# Side-chain substitutions in a minibinder against an RNA methyltransferase

The target was an RNA methyltransferase from the Bacteroidota/Chlorobiota group, possibly one domain of it: MKPDGEPGRSGFSAKKSNGRRFPSKRTIRGAFSCSAASFAVPFPSCRSIFMPTPLSNRRRKAIAALTRRRGRRRHDRTLVEGPRALRAALDADAPLVEVVVTPEGRGDPTVQALLEQLSVSVHETDPDTMTTLTDVETPQGVVAVAERRLRDPETVPEQIGEAGTVLVLDGIQDPGNVGTLLRTAAWFGAQAVVAGPGTAGLYGPKVMRAGAGSHWALPLARTDAPGPFLDRLRRHGAALYGADLQGTRADAWGPDRPSALVLGSEAHGLSAAVLDRLDLTVSLPGAPDRPAAESLNVAVAGGILLYEWLGP

The starting design was a 66-residue minibinder: SEEEKQRRFAEMRRRLEAQIAEARRGAEAGDPIDAENYAYLEKIRAMADAGQNEEAEILFIGFINS

Structure prediction before any mutation:
């Protein structure tokens, strides 16, 4: 199936520009042109809210690929699943590319209100096809595509400033913990979050769901080399802190700015490369004389430390 | 238990080898993402071969969850 009147975009050759001019001016909206002609017949408004076009097979394949890591990396895009996530993305001016609805979703007043605010193409597909475009069975009937907004990790230390605060995620595997930490970091106003190796993908579907839209308000980056990254932060004046069971009690921490806080793996804590670079490690000790218990969940510990670090 | 841990590492190794094979095929077909994945997954395998199974597992699970 092909979208009527909207030829497929040739994507690959546009990415070969060495002049750093990217993207093309060939963004085509699925809206009809409005005319100021003297006709008295009411037309649909000139807003970008129009009758959806059928979802083409080419678009379907590209969108379905975004459920997988390889597809998200290949297209530099991610999925925004459902009306609540779409609302959060719109409110944060996320870089939306297109939206897909089912007939049931298009009939839903909540979804209709969201569609009226869109300036991007809207496509329609059947419910069975919709299930192939998302991780969930979607009675909500809407999914959007957004561009990922990953910053070059080199810019984070360069832009830290005198009051800067950078959260670093060192090997945090669980997408739920990552998303919760992003949400908490955004809530307290961290300047940026940087994910190291072993950390779950920042734009994976479970992280996106747990992050509750915070991805769009929070500068995000990845580094393959957390040690050298921390070295650059230090050269720009940042104090380097990390969460560790053997650290200074959080109530005696007294964090300086600019600074970075590193949270480590759920199972193994901070990597040796990170530990070797920290100015101070910080802990949240348990109640004395309690039986040996496992450490706090990293998202819970991170939340408490984020409050100590960034809270009023 | 130690037996559960060894089963977990064996399952990780099986999944890792499957991922390496997939990434290698894509890299040989000229896909730059698969070439990057192949190199990264081979690093993880080298860590596991060197006895660093827990570190390899962290990286591999993070890769899968990316």

The site comprised an arginine-rich helical stretch of the target (Arg69 to Arg74) and a mostly loop surface including Gly171, Gln173, Pro197 to Gly201 and His268. The binder's second helix faced the arginines, and its third helix lay mainly along the loops. Every residue cited with a number above 66 belongs to the target, and all others to the binder. All structures and binding outcomes described here were computed, not measured.

## 1. Arg24Lys and Glu57Asp

Against the target, the Arg24Lys/Glu57Asp form was predicted to perform worse than the starting design, which was retained. Position 24, in the first helix, made no lasting target contact with either side chain. Position 57, in the third helix, only grazed Gln173 before and after. The contacts did not explain the decline.

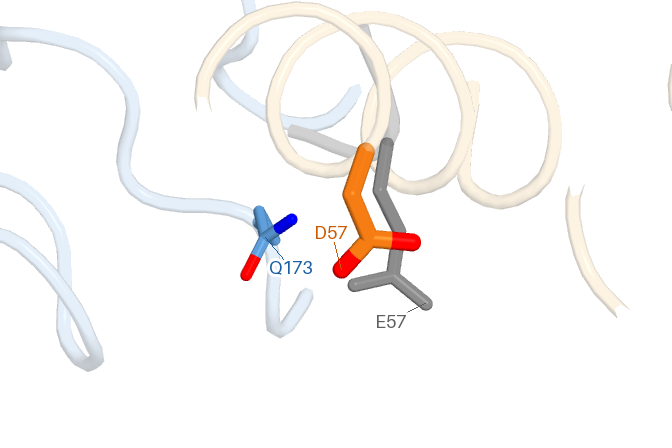
Glu57Asp beside the target's Gln173, with the old side chain in gray, the new one in orange and target residues in blue. Only one of the repeated predictions is pictured each time, with dashes for its possible hydrogen bonds; the text follows the consensus of the predictions, so the two can differ.

## 2. Asn37Asp and Glu54Asp

With Asn37Asp and Glu54Asp in the sequence, predicted affinity was higher, and this mutant became the best design so far. In the second helix, Asn37 had hydrogen-bonded to Arg73, whereas Asp37 formed salt bridges with Arg69 and Arg73. Asp34 also gained packing against Arg70. In the third helix, Asp54 stayed against His268 but lacked the hydrogen bond made by Glu54. Added negative charge among the arginines was a plausible cause, although neither substitution was tested alone.

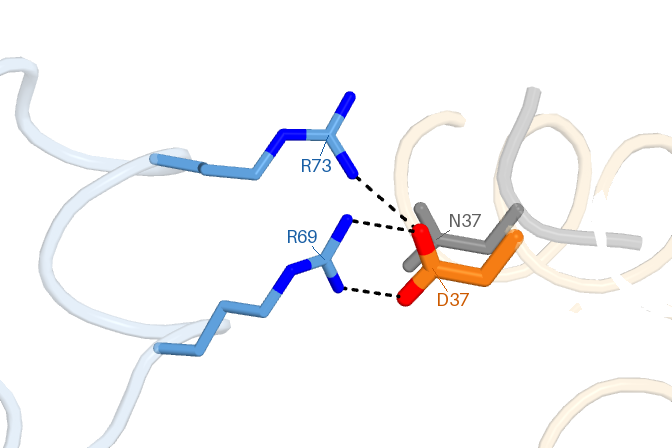
Asn37Asp with the target's Arg69 and Arg73.

## 3. Ile58Trp and Ser66Tyr

The computed outcome for Ile58Trp with Ser66Tyr was far looser binding than for the best design so far. Ile58, in the third helix, had rested against Gly171, Ser265 and His268. The C-terminal Ser66 had packed on Arg69 and hydrogen-bonded to Arg72 through its own backbone, as well as to the backbone of Gly201. The mutant could not be placed reliably on the target, so crowding by either aromatic ring was only a possibility.

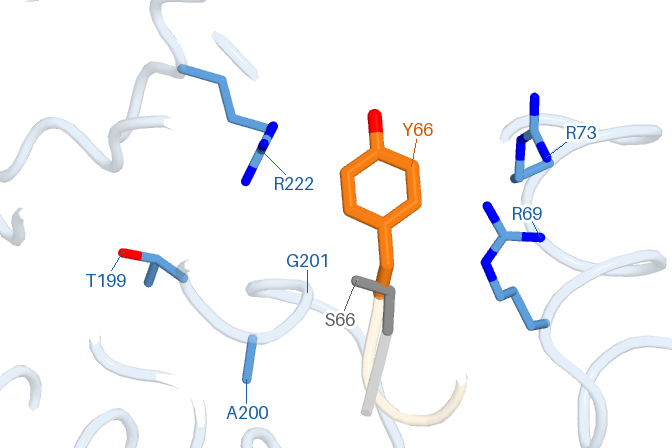
Ser66Tyr with the target's Arg69, Arg73, Thr199 to Gly201 and Arg222.

## 4. Asp31Glu and Ser66Thr

Applied to the best design so far, Asp31Glu and Ser66Thr were predicted to disfavor binding. In the loop before the second helix, Asp31 had formed salt bridges with Arg70 and Arg74. Glu31 kept only the latter, while the binder's Glu22 paired with Arg70. Thr66 preserved the Arg69 and Arg72 contacts but packed against Gly201 instead of hydrogen-bonding to it. Either the longer acid or the added methyl group may have fitted less well.

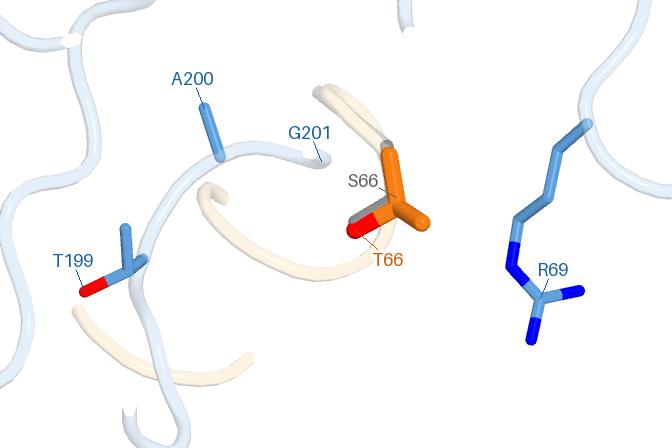
Ser66Thr with the target's Arg69, Thr199, Ala200 and Gly201.

## 5. Ile58Leu and Leu59Val

The Ile58Leu/Leu59Val mutant was modelled as a much weaker binder than the best design so far. Leu58 retained the isoleucine's partners and added Gln173, and Ser66 gained a hydrogen bond to Arg69. However, where Leu59 had packed on Pro197, the shorter Val59 scarcely reached Pro197 or Gly198. Lost nonpolar packing could account for the drop, but so could the altered branching at position 58.

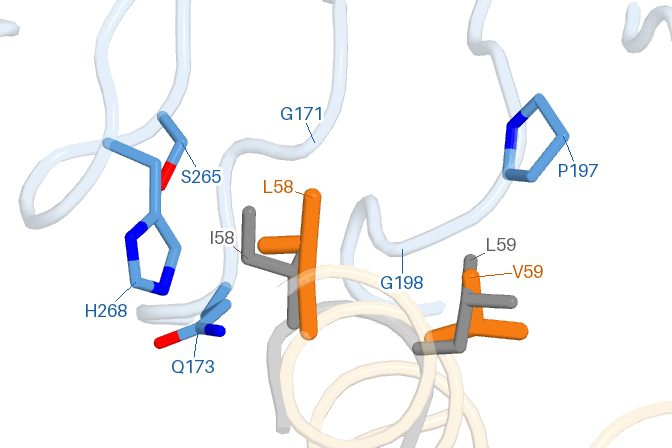
Ile58Leu and Leu59Val with the target's Gly171, Gln173, Pro197, Gly198, Ser265 and His268.

## 6. Asp37Leu and Gly62Ala

For the Asp37Leu/Gly62Ala mutant, binding was expected to be weaker than for the best design so far. Leu37 lost the salt bridges to Arg69 and Arg73 and only brushed those residues. Gly62, in the third helix, had lain lightly against Gln173 and Gly198 to Gly201. Ala62 packed on Gly198 and Thr199, but the binder's Asn65 lost its Ala200 packing and its main-chain hydrogen bond with Gly201. Both the missing charge and a methyl group holding the helix off the loop were plausible costs.

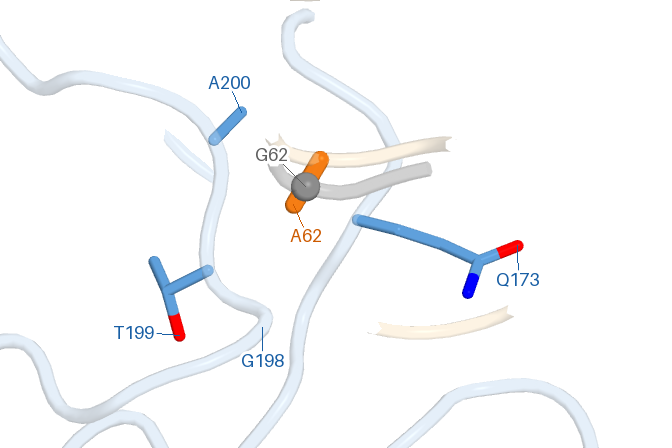
Gly62Ala with the target's Gln173, Gly198, Thr199 and Ala200.

## 7. Ile33Val and Ile58Tyr

The Ile33Val/Ile58Tyr form was predicted to perform far worse than the best design so far. Ile33, in the second helix, had packed on Arg73 and Arg74, and Ile58 on Gly171, Ser265 and His268. No dependable binding arrangement emerged for the mutant. The resemblance to mutant 3 suggested that large rings suited position 58 poorly, although both mutants carried a second substitution.

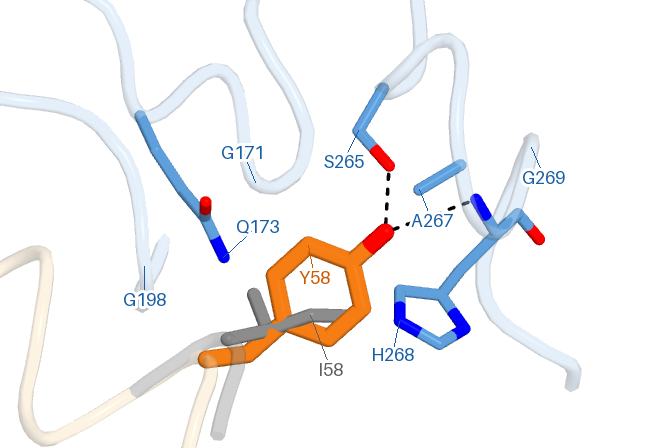
Ile58Tyr with nearby target residues, including Gly171, Gln173, Ser265 and His268.

## 8. Ile33Thr

Once Ile33Thr was introduced, computed affinity fell below that of the best design so far. Thr33 still packed on Arg73 but no longer on Arg74, and new contact between Ile58 and Gln173 did not compensate. Arginine offers a hydrocarbon stem as well as a charge, and the larger, nonpolar isoleucine probably covered these stems better.

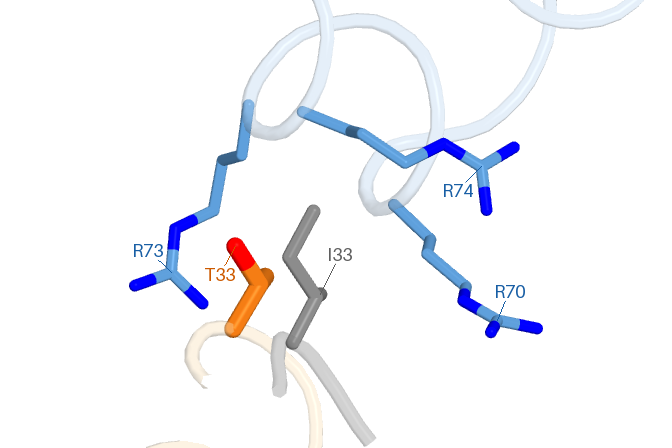
Ile33Thr with the target's Arg70, Arg73 and Arg74.

## 9. Glu36Lys

Glu36Lys gave a binder predicted to be looser than the best design so far. Glu36, in the second helix, had formed a salt bridge with Arg73, which Lys36 hardly contacted. The reversal removed an ion pair and placed positive charge beside the arginines, the likely reasons for the decline.

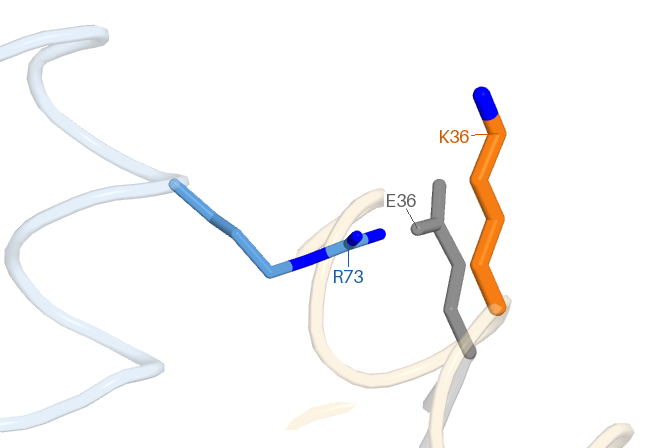
Glu36Lys with the target's Arg73.

## 10. Phe63Tyr

Applied to the best design so far, Phe63Tyr was predicted to be roughly neutral for binding, and it was not carried forward. Both rings packed against Arg69 from the third helix. The added hydroxyl made no new target contact, suggesting that the ring itself supplied the interaction.

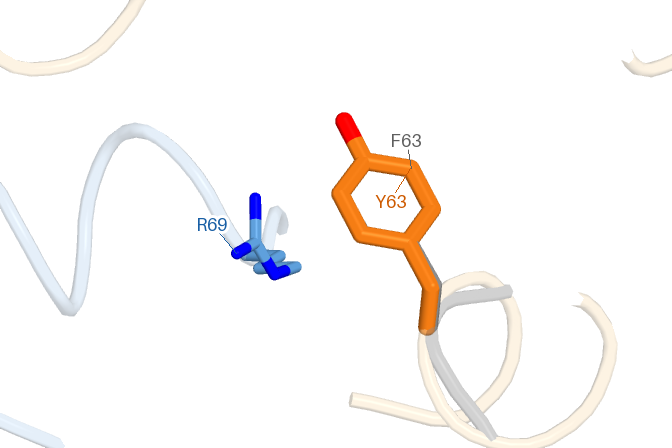
Phe63Tyr with the target's Arg69.

## 11. Asp37Trp and Ile58His

The Asp37Trp/Ile58His mutant was predicted to be a far weaker binder than the best design so far. Trp37 packed on Arg69 and Arg70 in place of the aspartate's salt bridges. His58 hydrogen-bonded to Gln173 and the Gly171 backbone and packed on Gln173 and His268, but left Ser265. The binder shifted on the target: Glu22 replaced Asp31 in pairing with Arg70, Asp34 lost its packing there, and Asp54 lost His268. The new contacts apparently did not offset these disruptions.

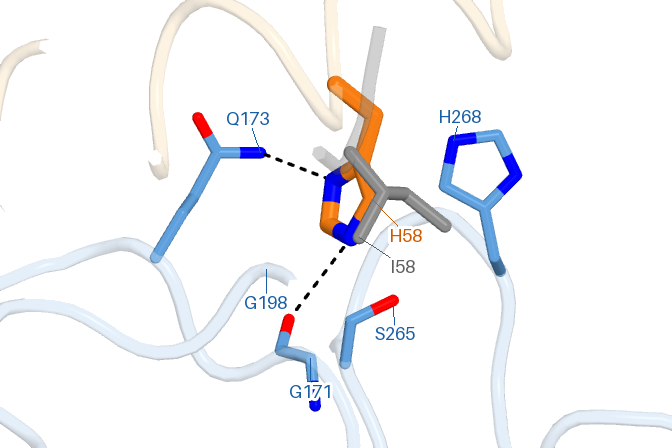
Ile58His with the target's Gly171, Gln173, Gly198, Ser265 and His268.

## 12. Ser66Asn

For the Ser66Asn mutant, binding was expected to be much weaker than for the best design so far. Like threonine earlier, Asn66 kept the Arg69 and Arg72 contacts but exchanged the hydrogen bond to Gly201 for packing. This suggested that the C-terminus had room for little more than serine, though the modest contact change did not fully explain so large a drop.

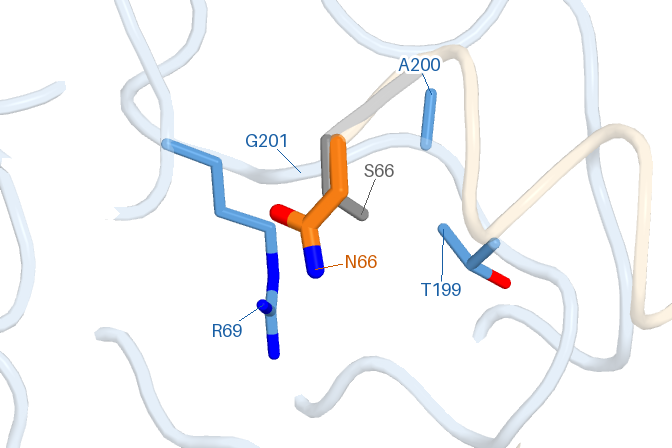
Ser66Asn with the target's Arg69, Thr199, Ala200 and Gly201.

## 13. Asp34Tyr

Against the target, the Asp34Tyr form was predicted to outperform the best design so far, and it took its place. Tyr34, in the second helix, kept the packing on Arg70 while giving up the salt bridge. Arg70 also lost Asp31 as a partner, but gained salt bridges with Glu22 and Asp37 and packing from Ile33. Aromatic rings can lie favorably against arginine, and tyrosine may have done so while neighboring acids satisfied the charge.

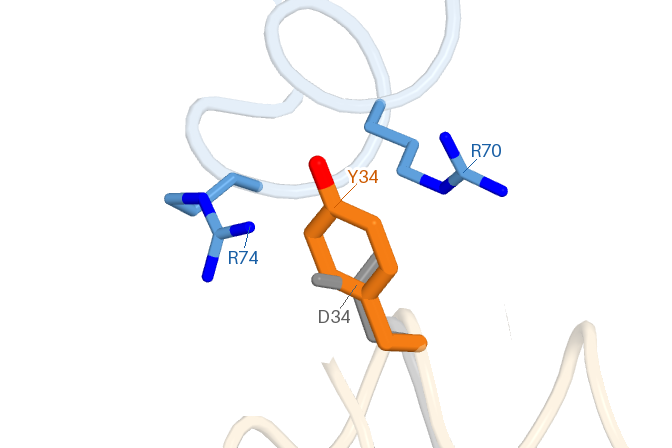
Asp34Tyr with the target's Arg70 and Arg74.

## 14. Tyr34Asp and Ile44Leu

With Tyr34Asp and Ile44Leu in place, predicted affinity was far lower, so Tyr34 and Ile44 were retained. Asp34 regained its salt bridge with Arg70, but Glu22 and Asp37 lost theirs, and Ile58 exchanged Ser265 for Gln173. Position 44, in the second helix, had no persistent target contact in either form. Undoing the previous gain probably contributed, and Leu44 may have added a cost within the binder's own fold.

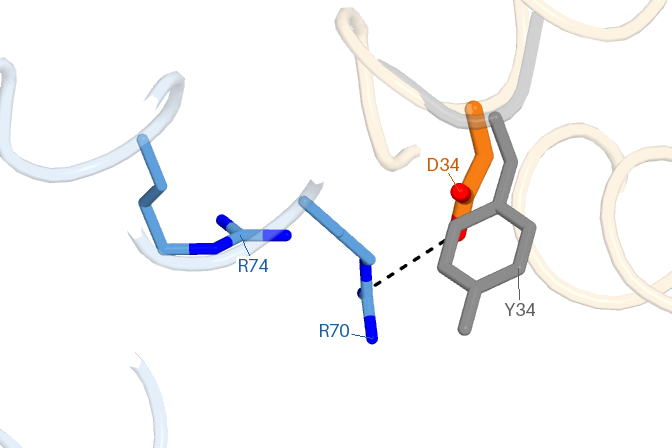
Tyr34Asp with the target's Arg70 and Arg74.

## 15. Asp54Leu and Ile61Thr

The computed outcome for Asp54Leu with Ile61Thr was tighter binding, making this mutant the best design so far. Both third-helix positions kept their packing partners, His268 for Leu54 and Gln173 for Thr61. Ile58 added contact with Gln173, and Ser66 regained its hydrogen bond to the Gly201 backbone. Leucine may have covered the histidine ring better, or the smaller threonine may have let the helix settle closer. Their effects were not separated.

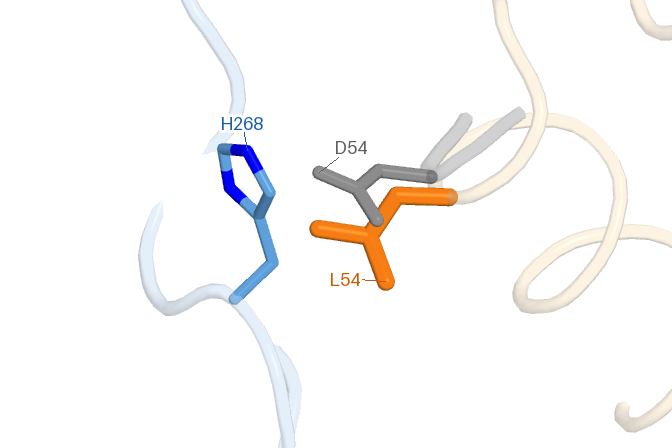
Asp54Leu with the target's His268.

## 16. Asp37His and Leu54Asn

Applied to the best design so far, Asp37His and Leu54Asn were predicted to strongly disfavor binding, and neither was kept. Asp37 had formed salt bridges with Arg69, Arg70 and Arg73, all of which His37 merely skimmed. Asp31 replaced Glu22 in pairing with Arg70. Asn54 still packed on His268, though with a more polar side chain. Removing the central acid was the most visible change, but position 54 may also have contributed.

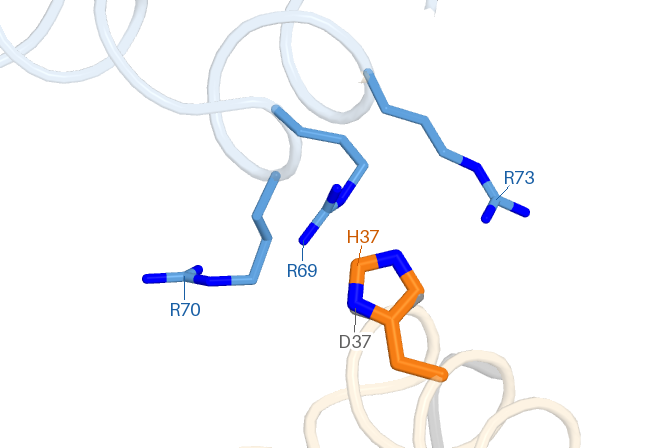
Asp37His with the target's Arg69, Arg70 and Arg73.

## Final design and target preferences

The best design overall was mutant 15: SEEEKQRRFAEMRRRLEAQIAEARRGAEAGDPIYAEDYAYLEKIRAMADAGQNLEAEILFTGFINS

It differed from the start by Asp34Tyr, Asn37Asp, Glu54Leu and Ile61Thr. It was predicted to bind far better, with a confidently modelled interface.

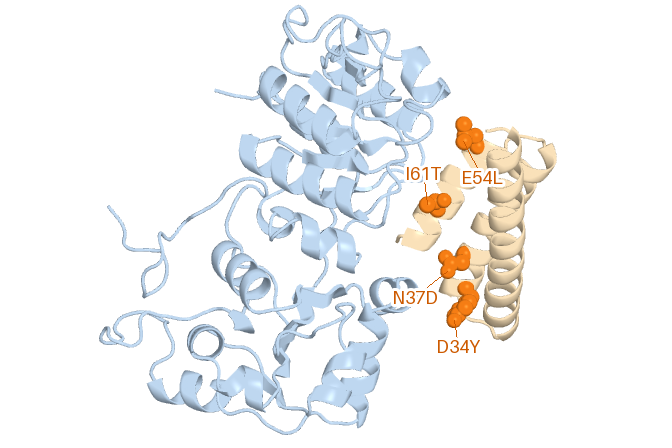
The final complex, with the target in pale blue, the binder in pale orange and side chains that differ from the start as orange spheres.

At the target's arginine-rich helix, the predictions favored acids combined with nonpolar and aromatic packing. Glu22, Asp31, Glu36 and Asp37 supplied salt bridges, while Ile33, Tyr34 and an aromatic ring at position 63 lay against the arginines. Lysine at 36 and threonine at 33 were each disfavored. So was every mutant that replaced Asp37, although each carried another substitution.

Along the target's loops, the predictions favored compact packing: Leu54 on His268 together with Thr61 on Gln173, Ile58 among Gly171, Gln173, Ser265 and His268, and Leu59 on Pro197. Small residues at 62 and 66, glycine and serine, appeared to let Asn65 and the C-terminus hydrogen-bond to the target's backbone. The modelled results argued against enlarging these positions, especially 66, and against replacing Ile58, since every paired substitution involving it fared far worse.